Substitutions in a nanobody against acyl carrier protein

The starting design is a 125-residue nanobody that meets its target, an acyl carrier protein from Bacillales, mainly through the CDR1 and CDR3 loops. Structures and changes in binding alike are predictions here, not measurements.

Target sequence: MERLKKIIQDLCFQTQEINENTSLLTDLGFDSLQILRLLVEIENEYKFKISYDSIDYEIFNKYGELEAYVTSKIQS

Starting nanobody: QVQLVESGGGSVQAGGSLRLSCAASGKTSSLDAMGWFRQAPGKEREGVAALSTNGGNTYYADSVKGRFTVSLDNAKNTVYLQMNSLKPEDTALYYCAAGLVLVSGGEVYWPWFYWGQGTQVTVSA

The predicted pose of the binder on its target:
């Protein structure tokens, strides 16, 4: 999932290390526009649609959950 | 990381008014939504009102429209709920919440990440 970390780093203009406990909100400072851009970039990179009304938004508060979510979508 | 403290709850007679306050502190800079939920005994928690910090999006449950007003003091990171024309069915534990507002495809989504402890509102007939 190095591409996913790269997408995140590019959107926040930061190169700090992302680990499973990194919060996009409080550690990387993503706002609502950056979250929306991230979701679009994930859809484009990994070729699946994200359902905004069914997603577990905790994935933005813990990177390990975001990575697991994306992995589950590309494996199904 | 983010703490929410509610105040202003209490007991009133039907037709009365109360104003709830919720002060947010901690790492709040990325959050752009604040809102109010309530839960009555034996019922599921329901959304009452929500507001984006830029004032561009608001939400009210149908049951409170025209009676409740949500407002925000950005300088104090404090959201308010003005409750007028209170009814016994408004009796509940009221929770403050903080999160994001996401607008996509003409739809508005409110992911909530942080919650207060709740403040009791009791409305007697």
């Amino acid at each position: 999932m190095e591409r996913l970390k790269k997408i995140i780093q590019d959107l926040c203009f930061q190169t700090q290390e992302i680990n499973e406990n990194t919060s996009l909100l409080t550690d990387l400072g993503f706002d609502s526009l950056q979250i929306l851009r991230l979701l679009v970039e994930i859809e484009n990179e990994y070729k699946f649609k994200i359902s905004y009304d069914s997603i577990d938004y905790e994935i933005f508060n813990k990177y390990g959950e975001l990575e697991a979510y994306v992995t589950s979508k590309i494996q199904s | 990381q983010v703490q929410l403290v509610e105040s202003g709850g209490g007991s009133v007679q039907a037709g009365g008014s109360l104003r709830l306050s919720c002060a947010a502190s901690g790492k709040t800079s990325s959050l752009d939504a604040m809102g109010w939920f309530r839960q009555a005994p034996g019922k599921e928690r329901e959304g009452v009102a929500a507001l984006s910090t830029n004032g561009g999006n608001t939400y009210y449950a149908d049951s409170v429209k025209g009676r409740f007003t949500v407002s925000l003091d950005n300088a104090k990171n404090t959201v308010y709920l003005q409750m007028n024309s209170l009814k016994p069915e408004d009796t509940a534990l009221y929770y403050c919440a903080a999160g994001l507002v996401l607008v996509s495809g003409g739809e508005v989504y409110w992911p909530w990440f942080y919650w207060g402890q709740g403040t009791q509102v009791t409305v007697s007939a």

Residues are numbered sequentially along each chain, not by an antibody scheme. CDR1 lies along the target's Leu25, Thr26, Gly29 and Ser32. CDR3 covers a largely hydrophobic surface that includes the target's Ile35, Leu36, Tyr52, Tyr57 and Phe60. Every substitution is in the nanobody, and each candidate is built on and compared with the incumbent, the best design so far.

1. Ser30 in CDR1 hydrogen-bonds to the backbone of target Leu25 and rests against that residue and target Gly29. What does p.Ser30Leu do? The candidate is predicted to bind much worse and is dropped. The model cannot place it reliably on the target, which suggests that a branched side chain has no room so near the target's backbone.

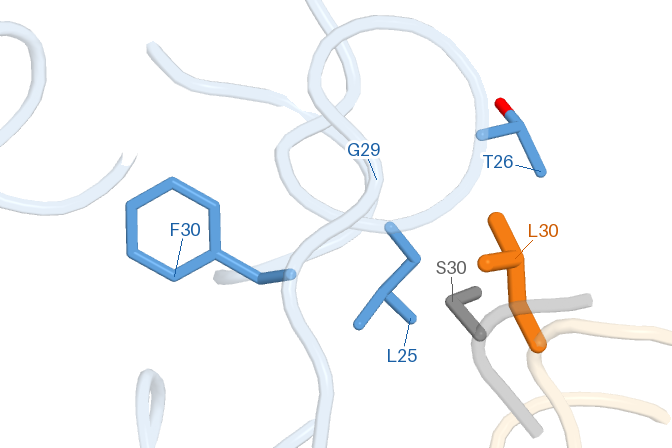
The p.Ser30Leu site beside target Leu25, Thr26, Gly29 and Phe30, with the old side chain gray, the new one orange and target residues blue. Each close-up shows one of several predicted models, with close polar atoms joined by dashes; the text follows the consensus of the predictions, so the two can differ.

2. What if the same serine, with its hydrogen bond to target Leu25, is changed by p.Ser30Gly? Predicted binding improves, and this candidate becomes the incumbent. Gly30 only grazes the target from Gly29 to Ser32, and nanobody Leu102 leaves target Leu36, but nanobody Asp32 gains contact with target Ser32, including a backbone hydrogen bond. Removing the side chain probably lets CDR1 settle closer.

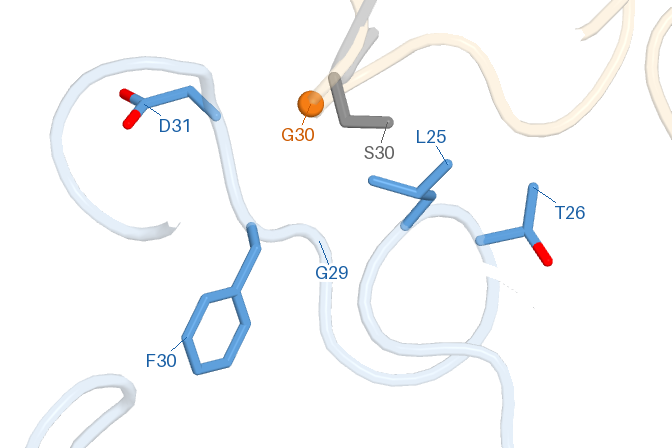
The p.Ser30Gly site with target Leu25, Gly29, Phe30 and Asp31.

3. Asp32 in CDR1 hydrogen-bonds to target Ser32 near target Asp31, while Pro111 in CDR3 lies against target Tyr57. How does p.Asp32Glu/p.Pro111Leu fare? By the model it is far less likely to bind, and it is discarded. No dependable pose emerges. Glutamate may overreach the serine, or leucine may unsettle a turn that proline holds; the pair cannot distinguish these.

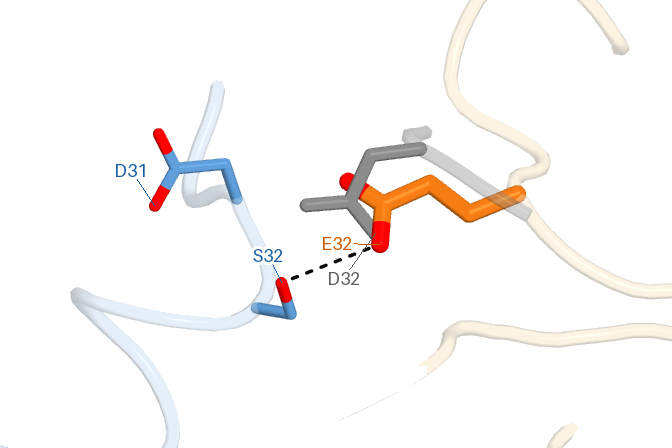
The p.Asp32Glu site with target Asp31 and Ser32.

4. In CDR3, Ser104 touches target Tyr52 and Tyr114 hydrogen-bonds to target Asn61. What follows from p.Ser104Arg/p.Tyr114Gln? The candidate is predicted to bind better, and both substitutions are carried forward. Arg104 lies along target Leu36 and Tyr52 and forms a salt bridge with target Glu43, despite target Lys49 nearby. Gln114 makes no lasting contact. The salt bridge is the likely gain, although neither substitution is tested alone.

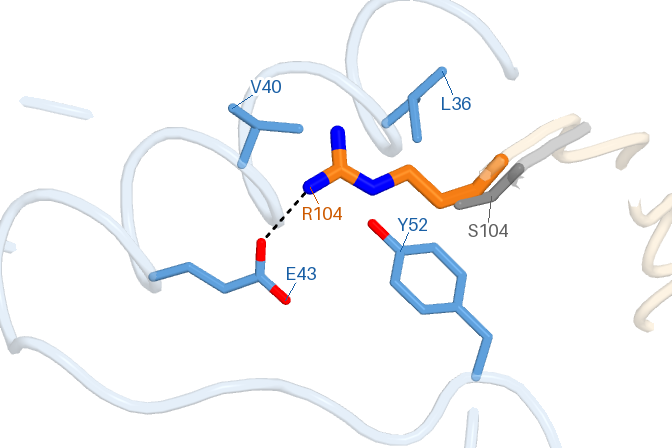
The p.Ser104Arg site with target Leu36, Val40, Glu43 and Tyr52.

5. In CDR3, the backbone of Val101 hydrogen-bonds to target Ser32, and Leu102 sits among target Ser32, Ile35, Tyr52 and Tyr57. Does p.Val101Ala/p.Leu102Ile matter? Predicted binding is about the same, so the incumbent stays. Ala101 keeps the hydrogen bond, and Ile102 trades target Ser32 for Leu36. This hydrophobic patch appears to accept either isomer.

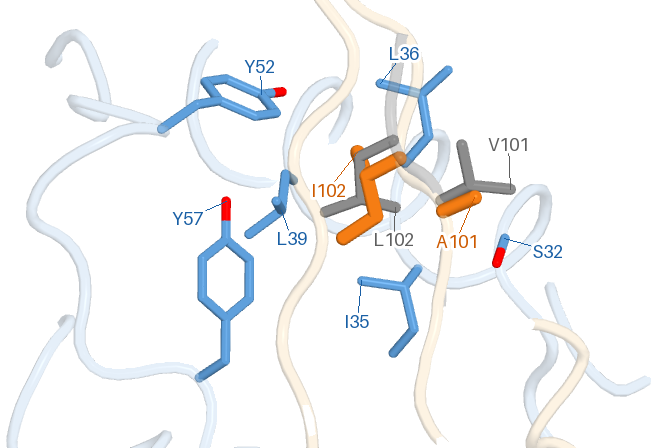
The p.Val101Ala/p.Leu102Ile sites with target Ser32, Ile35, Leu36, Tyr52 and Tyr57.

6. What about p.Val101Ala alone, at the residue whose backbone bonds to target Ser32? The model finds it about as likely to bind as the incumbent, and it is not adopted. The hydrogen bond persists, as expected for a main-chain interaction, so valine's extra methyl groups seem to add little.

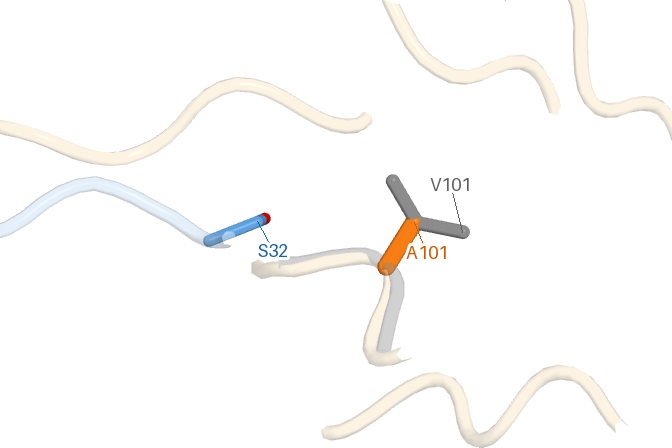
The p.Val101Ala site with target Ser32.

7. Asn54 in CDR2 has no regular contact with the target, whereas Val101 has its backbone bond to target Ser32. How does p.Asn54Asp/p.Val101Ala compare? It is predicted to bind much worse and is set aside. Ala101 now only brushes target Ser32, and nanobody Asp32 loses part of its hold there. Since alanine alone is neutral, suspicion falls on Asp54. It makes no steady contact either, so the contacts do not explain its effect, though extra negative charge may suit this acidic target poorly.

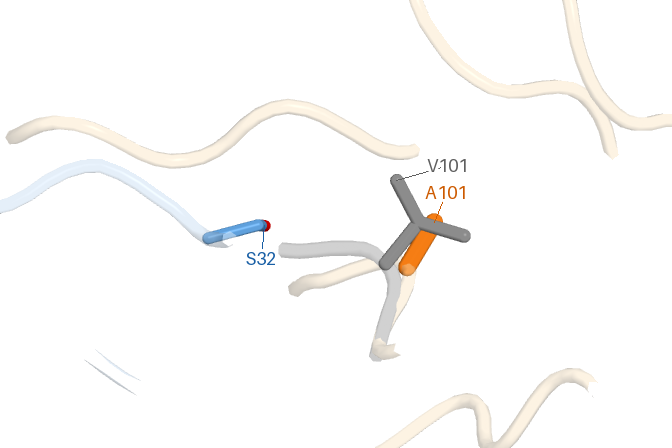
The p.Val101Ala site in this candidate, with target Ser32.

8. Arg104 pairs with target Glu43 and lies on target Leu36 and Tyr52; Pro111 meets target Tyr57. What comes of p.Arg104Leu/p.Pro111Leu? Binding is much less likely, by the model, and the incumbent stands. Leu104 keeps the hydrophobic contacts but cannot form the salt bridge. Leu111 leaves target Tyr57, and nanobody Asp32 loosens from target Ser32. Either substitution could be responsible.

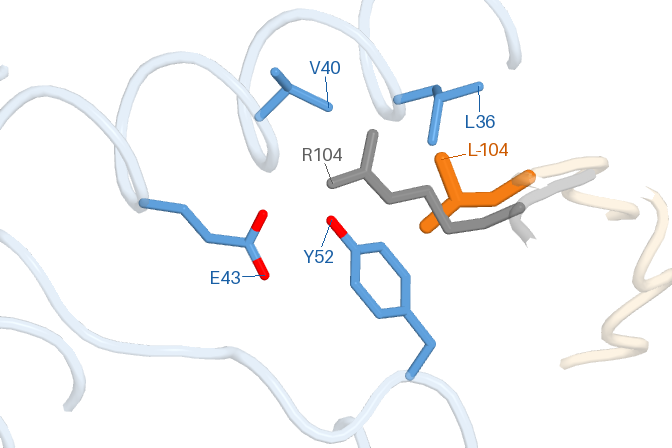
The p.Arg104Leu site with target Leu36, Val40, Glu43 and Tyr52.

9. With Arg104 touching the same target residues, Leu36, Glu43 and Tyr52, what does p.Arg104Phe do on its own? The candidate is predicted to bind far worse and is rejected. Phe104 still meets target Leu36 and Tyr52, but the salt bridge is gone and nanobody Leu102 loses target Tyr52. Hydrophobic contact apparently cannot replace arginine's charge and flexible reach.

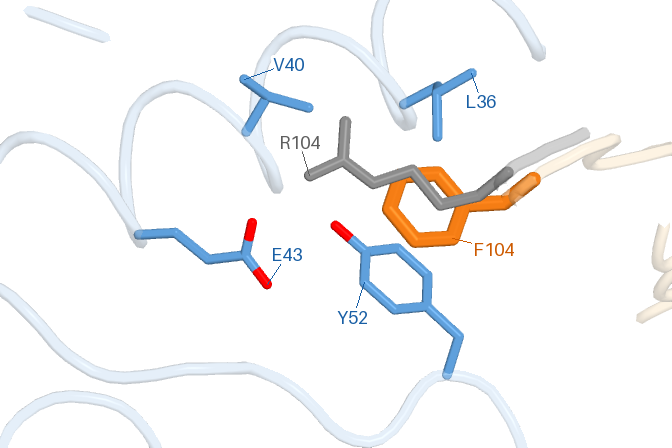
The p.Arg104Phe site with target Leu36, Val40, Glu43 and Tyr52.

10. Ser29 and Leu31 in CDR1 each skim target Leu25. What is the effect of p.Ser29Val/p.Leu31Phe? Predicted binding is worse, and neither substitution is kept. Val29 remains marginal, while Phe31 makes fuller contact with target Leu25. The contacts do not account for the decline; perhaps the added bulk strains the loop.

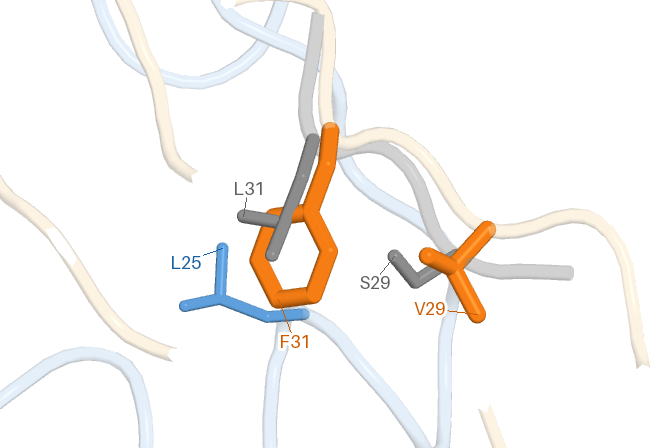
The p.Ser29Val/p.Leu31Phe sites with target Leu25.

11. Gly30 lightly touches target Leu25 and the stretch from Gly29 to Ser32, and Tyr109 in CDR3 rests on target Tyr52 and Asp53. How does p.Gly30Tyr/p.Tyr109Trp perform? The model makes it far less likely to bind, so it goes no further. Its position on the target is uncertain. Crowding at nanobody position 30 would match the leucine result, but tryptophan may also contribute.

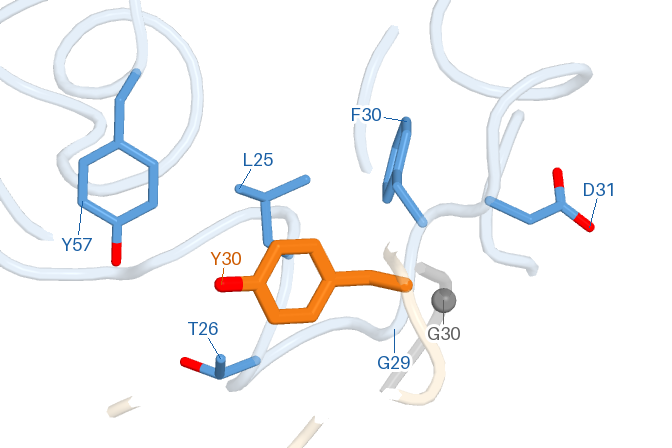
The p.Gly30Tyr site with target Leu25, Gly29, Phe30, Asp31 and Tyr57.

12. Leu102 nestles among target Ser32, Ile35, Tyr52 and Tyr57. What does p.Leu102Ile do alone? Predicted binding is essentially unchanged, and leucine stays. Ile102 loses target Tyr57 but keeps the rest. An aliphatic side chain of this size seems sufficient, wherever it branches.

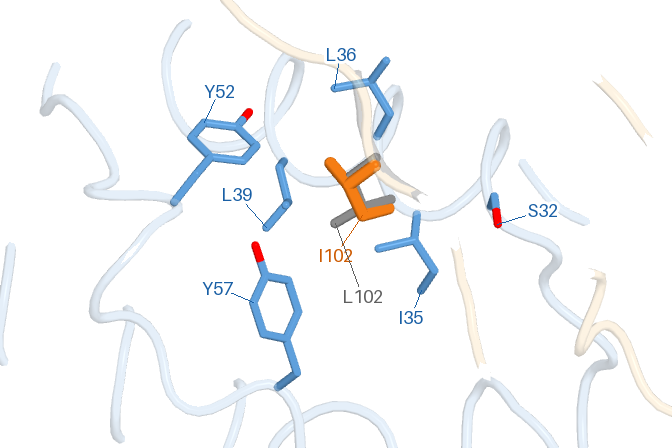
The p.Leu102Ile site with target Ser32, Ile35, Tyr52 and Tyr57.

13. Nanobody Asp32 hydrogen-bonds to target Ser32 while sitting near the similarly charged target Asp31. What happens with p.Asp32Tyr? It is predicted to bind much worse and is abandoned. The model finds no convincing arrangement for the complex. Any relief from repulsion is probably outweighed by losing a short hydrogen-bonding side chain that fits this spot.

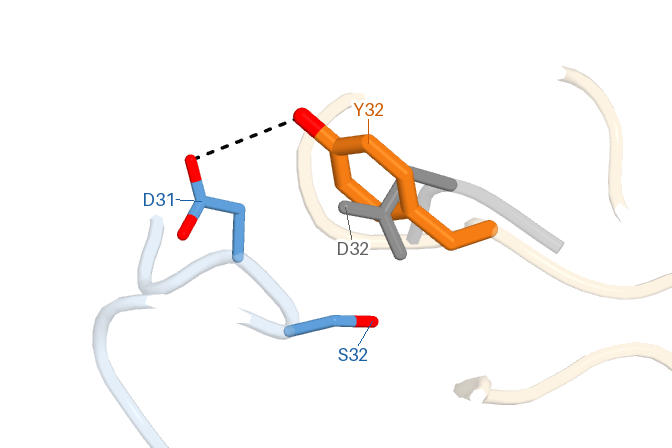
The p.Asp32Tyr site with target Asp31 and Ser32.

14. Ser29 makes only glancing contact with target Leu25, and Val101 bonds through its backbone to target Ser32. Where does p.Ser29Pro/p.Val101Ala land? By the model it is more likely to bind, and it takes over as incumbent with both substitutions. Pro29 has no steady contact, but neighboring Thr28 now meets target Thr26, and Ala101 keeps its hydrogen bond. As alanine alone is neutral, proline is the likelier cause, perhaps by stiffening CDR1 in a useful shape.

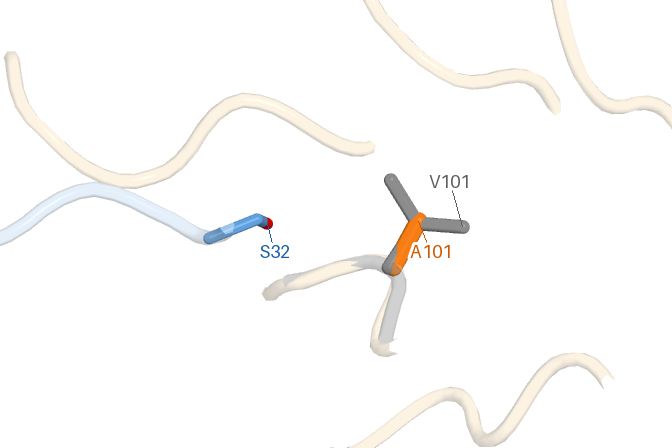
The p.Val101Ala site in this candidate, with target Ser32.

15. Tyr109 lies against target Tyr52 and Asp53. What does p.Tyr109Ser bring? The candidate is predicted to bind far worse, leaving the incumbent in place. Ser109 scarcely reaches either residue, and nanobody Leu102 loses target Tyr52. Serine keeps a hydroxyl, so the ring and its reach are probably what count.

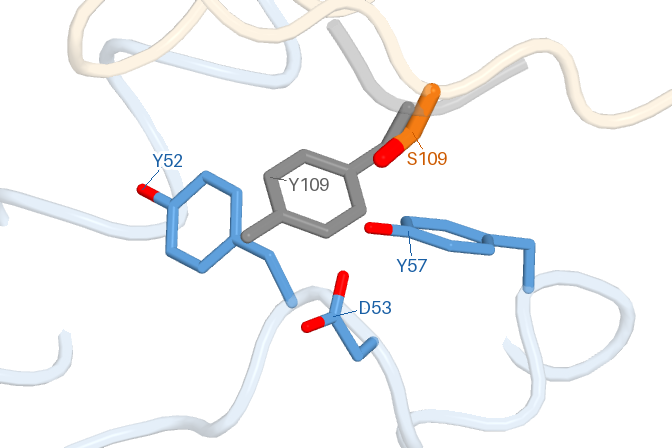
The p.Tyr109Ser site with target Tyr52, Asp53 and Tyr57.

16. Phe113 in CDR3 sits against target Leu25 and Tyr57. How does the complex respond to p.Phe113Trp? Binding becomes much less likely, by the model, and phenylalanine is retained. The nanobody shifts, bringing Trp113 against target Ser32, Leu36 and Tyr57. Nanobody Thr28 loses target Thr26, and nanobody Leu100 loses target Asp31 and Ser32. The larger ring seems not to fit the original site.

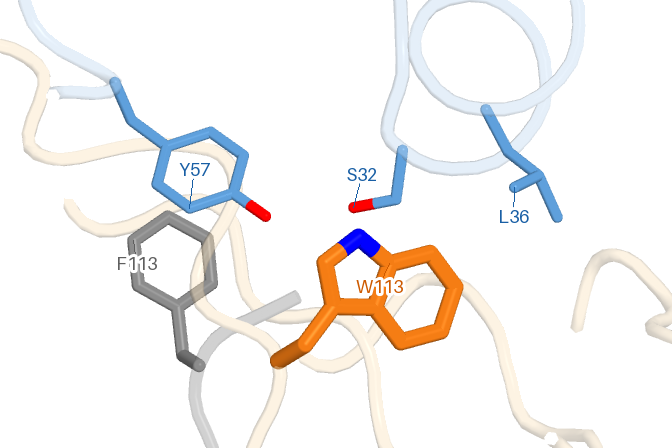
The p.Phe113Trp site with target Ser32, Leu36 and Tyr57, the old binder laid onto the new pose.

17. Gly30 skims the target from Gly29 to Ser32, and Arg104 now hydrogen-bonds to target Tyr52 as well as pairing with target Glu43. What does restoring the original serines, p.Gly30Ser/p.Arg104Ser, do? It is predicted to bind worse, and the reversal is not kept. Ser30 regains its bond to the backbone of target Leu25, but Ser104 merely touches target Tyr52, and nanobody Thr28 leaves target Thr26. The result agrees with the earlier gains without separating the two positions.

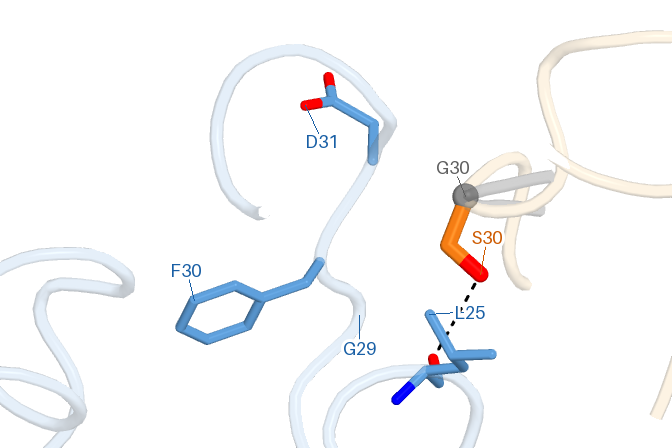
The p.Gly30Ser site with target Leu25, Gly29, Phe30 and Asp31.

18. Leu102 contacts target Ser32, Ile35, Tyr52 and Tyr57, and Arg104 engages target Glu43 and Tyr52. What results from p.Leu102Phe/p.Arg104Tyr? Predicted binding is far worse, and the incumbent holds. Phe102 exchanges target Tyr52 for Leu36, while Tyr104 touches target Tyr52 without the salt bridge or hydrogen bond. Losing arginine could explain this, so the effect of Phe102 remains unclear.

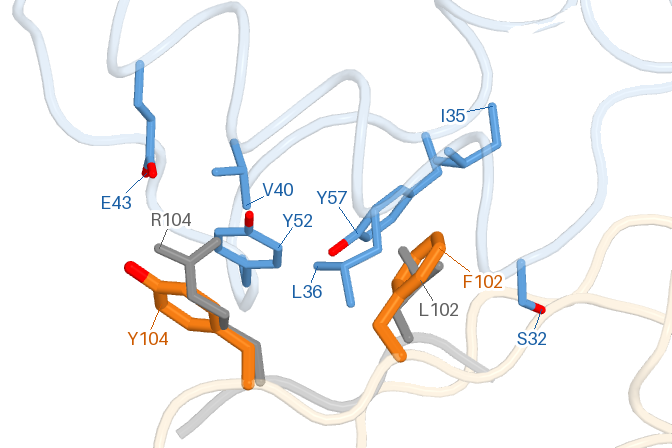
The p.Leu102Phe/p.Arg104Tyr sites with target Ile35, Leu36, Glu43, Tyr52 and Tyr57.

The best design overall is candidate 14, which carries p.Ser29Pro/p.Ser30Gly/p.Val101Ala/p.Ser104Arg/p.Tyr114Gln. It is predicted to bind far better than the starting nanobody, and its interface is modelled with confidence.

Final nanobody: QVQLVESGGGSVQAGGSLRLSCAASGKTPGLDAMGWFRQAPGKEREGVAALSTNGGNTYYADSVKGRFTVSLDNAKNTVYLQMNSLKPEDTALYYCAAGLALVRGGEVYWPWFQWGQGTQVTVSA

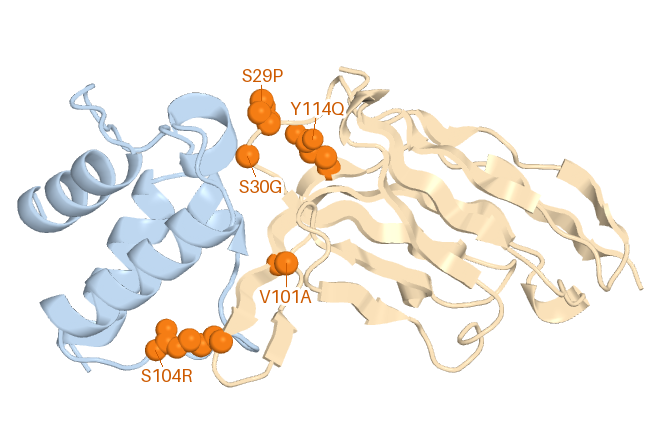
The whole final complex, with the target pale blue, the nanobody pale orange and side chains that differ from the start as orange spheres.

Against this target, the predictions favor a compact CDR1: glycine at position 30 beside the target's loop, aspartate at 32 to hydrogen-bond with target Ser32, and probably proline at 29. In CDR3, Leu100 covers target Asp31, Ser32 and Ile35, while position 101 works through its backbone and accepts alanine or valine. Position 102 suits leucine or isoleucine against target Ile35 and Tyr52. Position 104 favors arginine, which reaches target Glu43. Tyr109 supplies a ring against target Tyr52 and Asp53, and Pro111 and Phe113 flank target Tyr57.

The predictions disfavor bulk at nanobody positions 30 and 32, an uncharged residue at 104, serine at 109 and tryptophan at 113. Aspartate at 54, leucine at 111 and valine at 29 with phenylalanine at 31 are also suspect, though none of these residues is tested alone.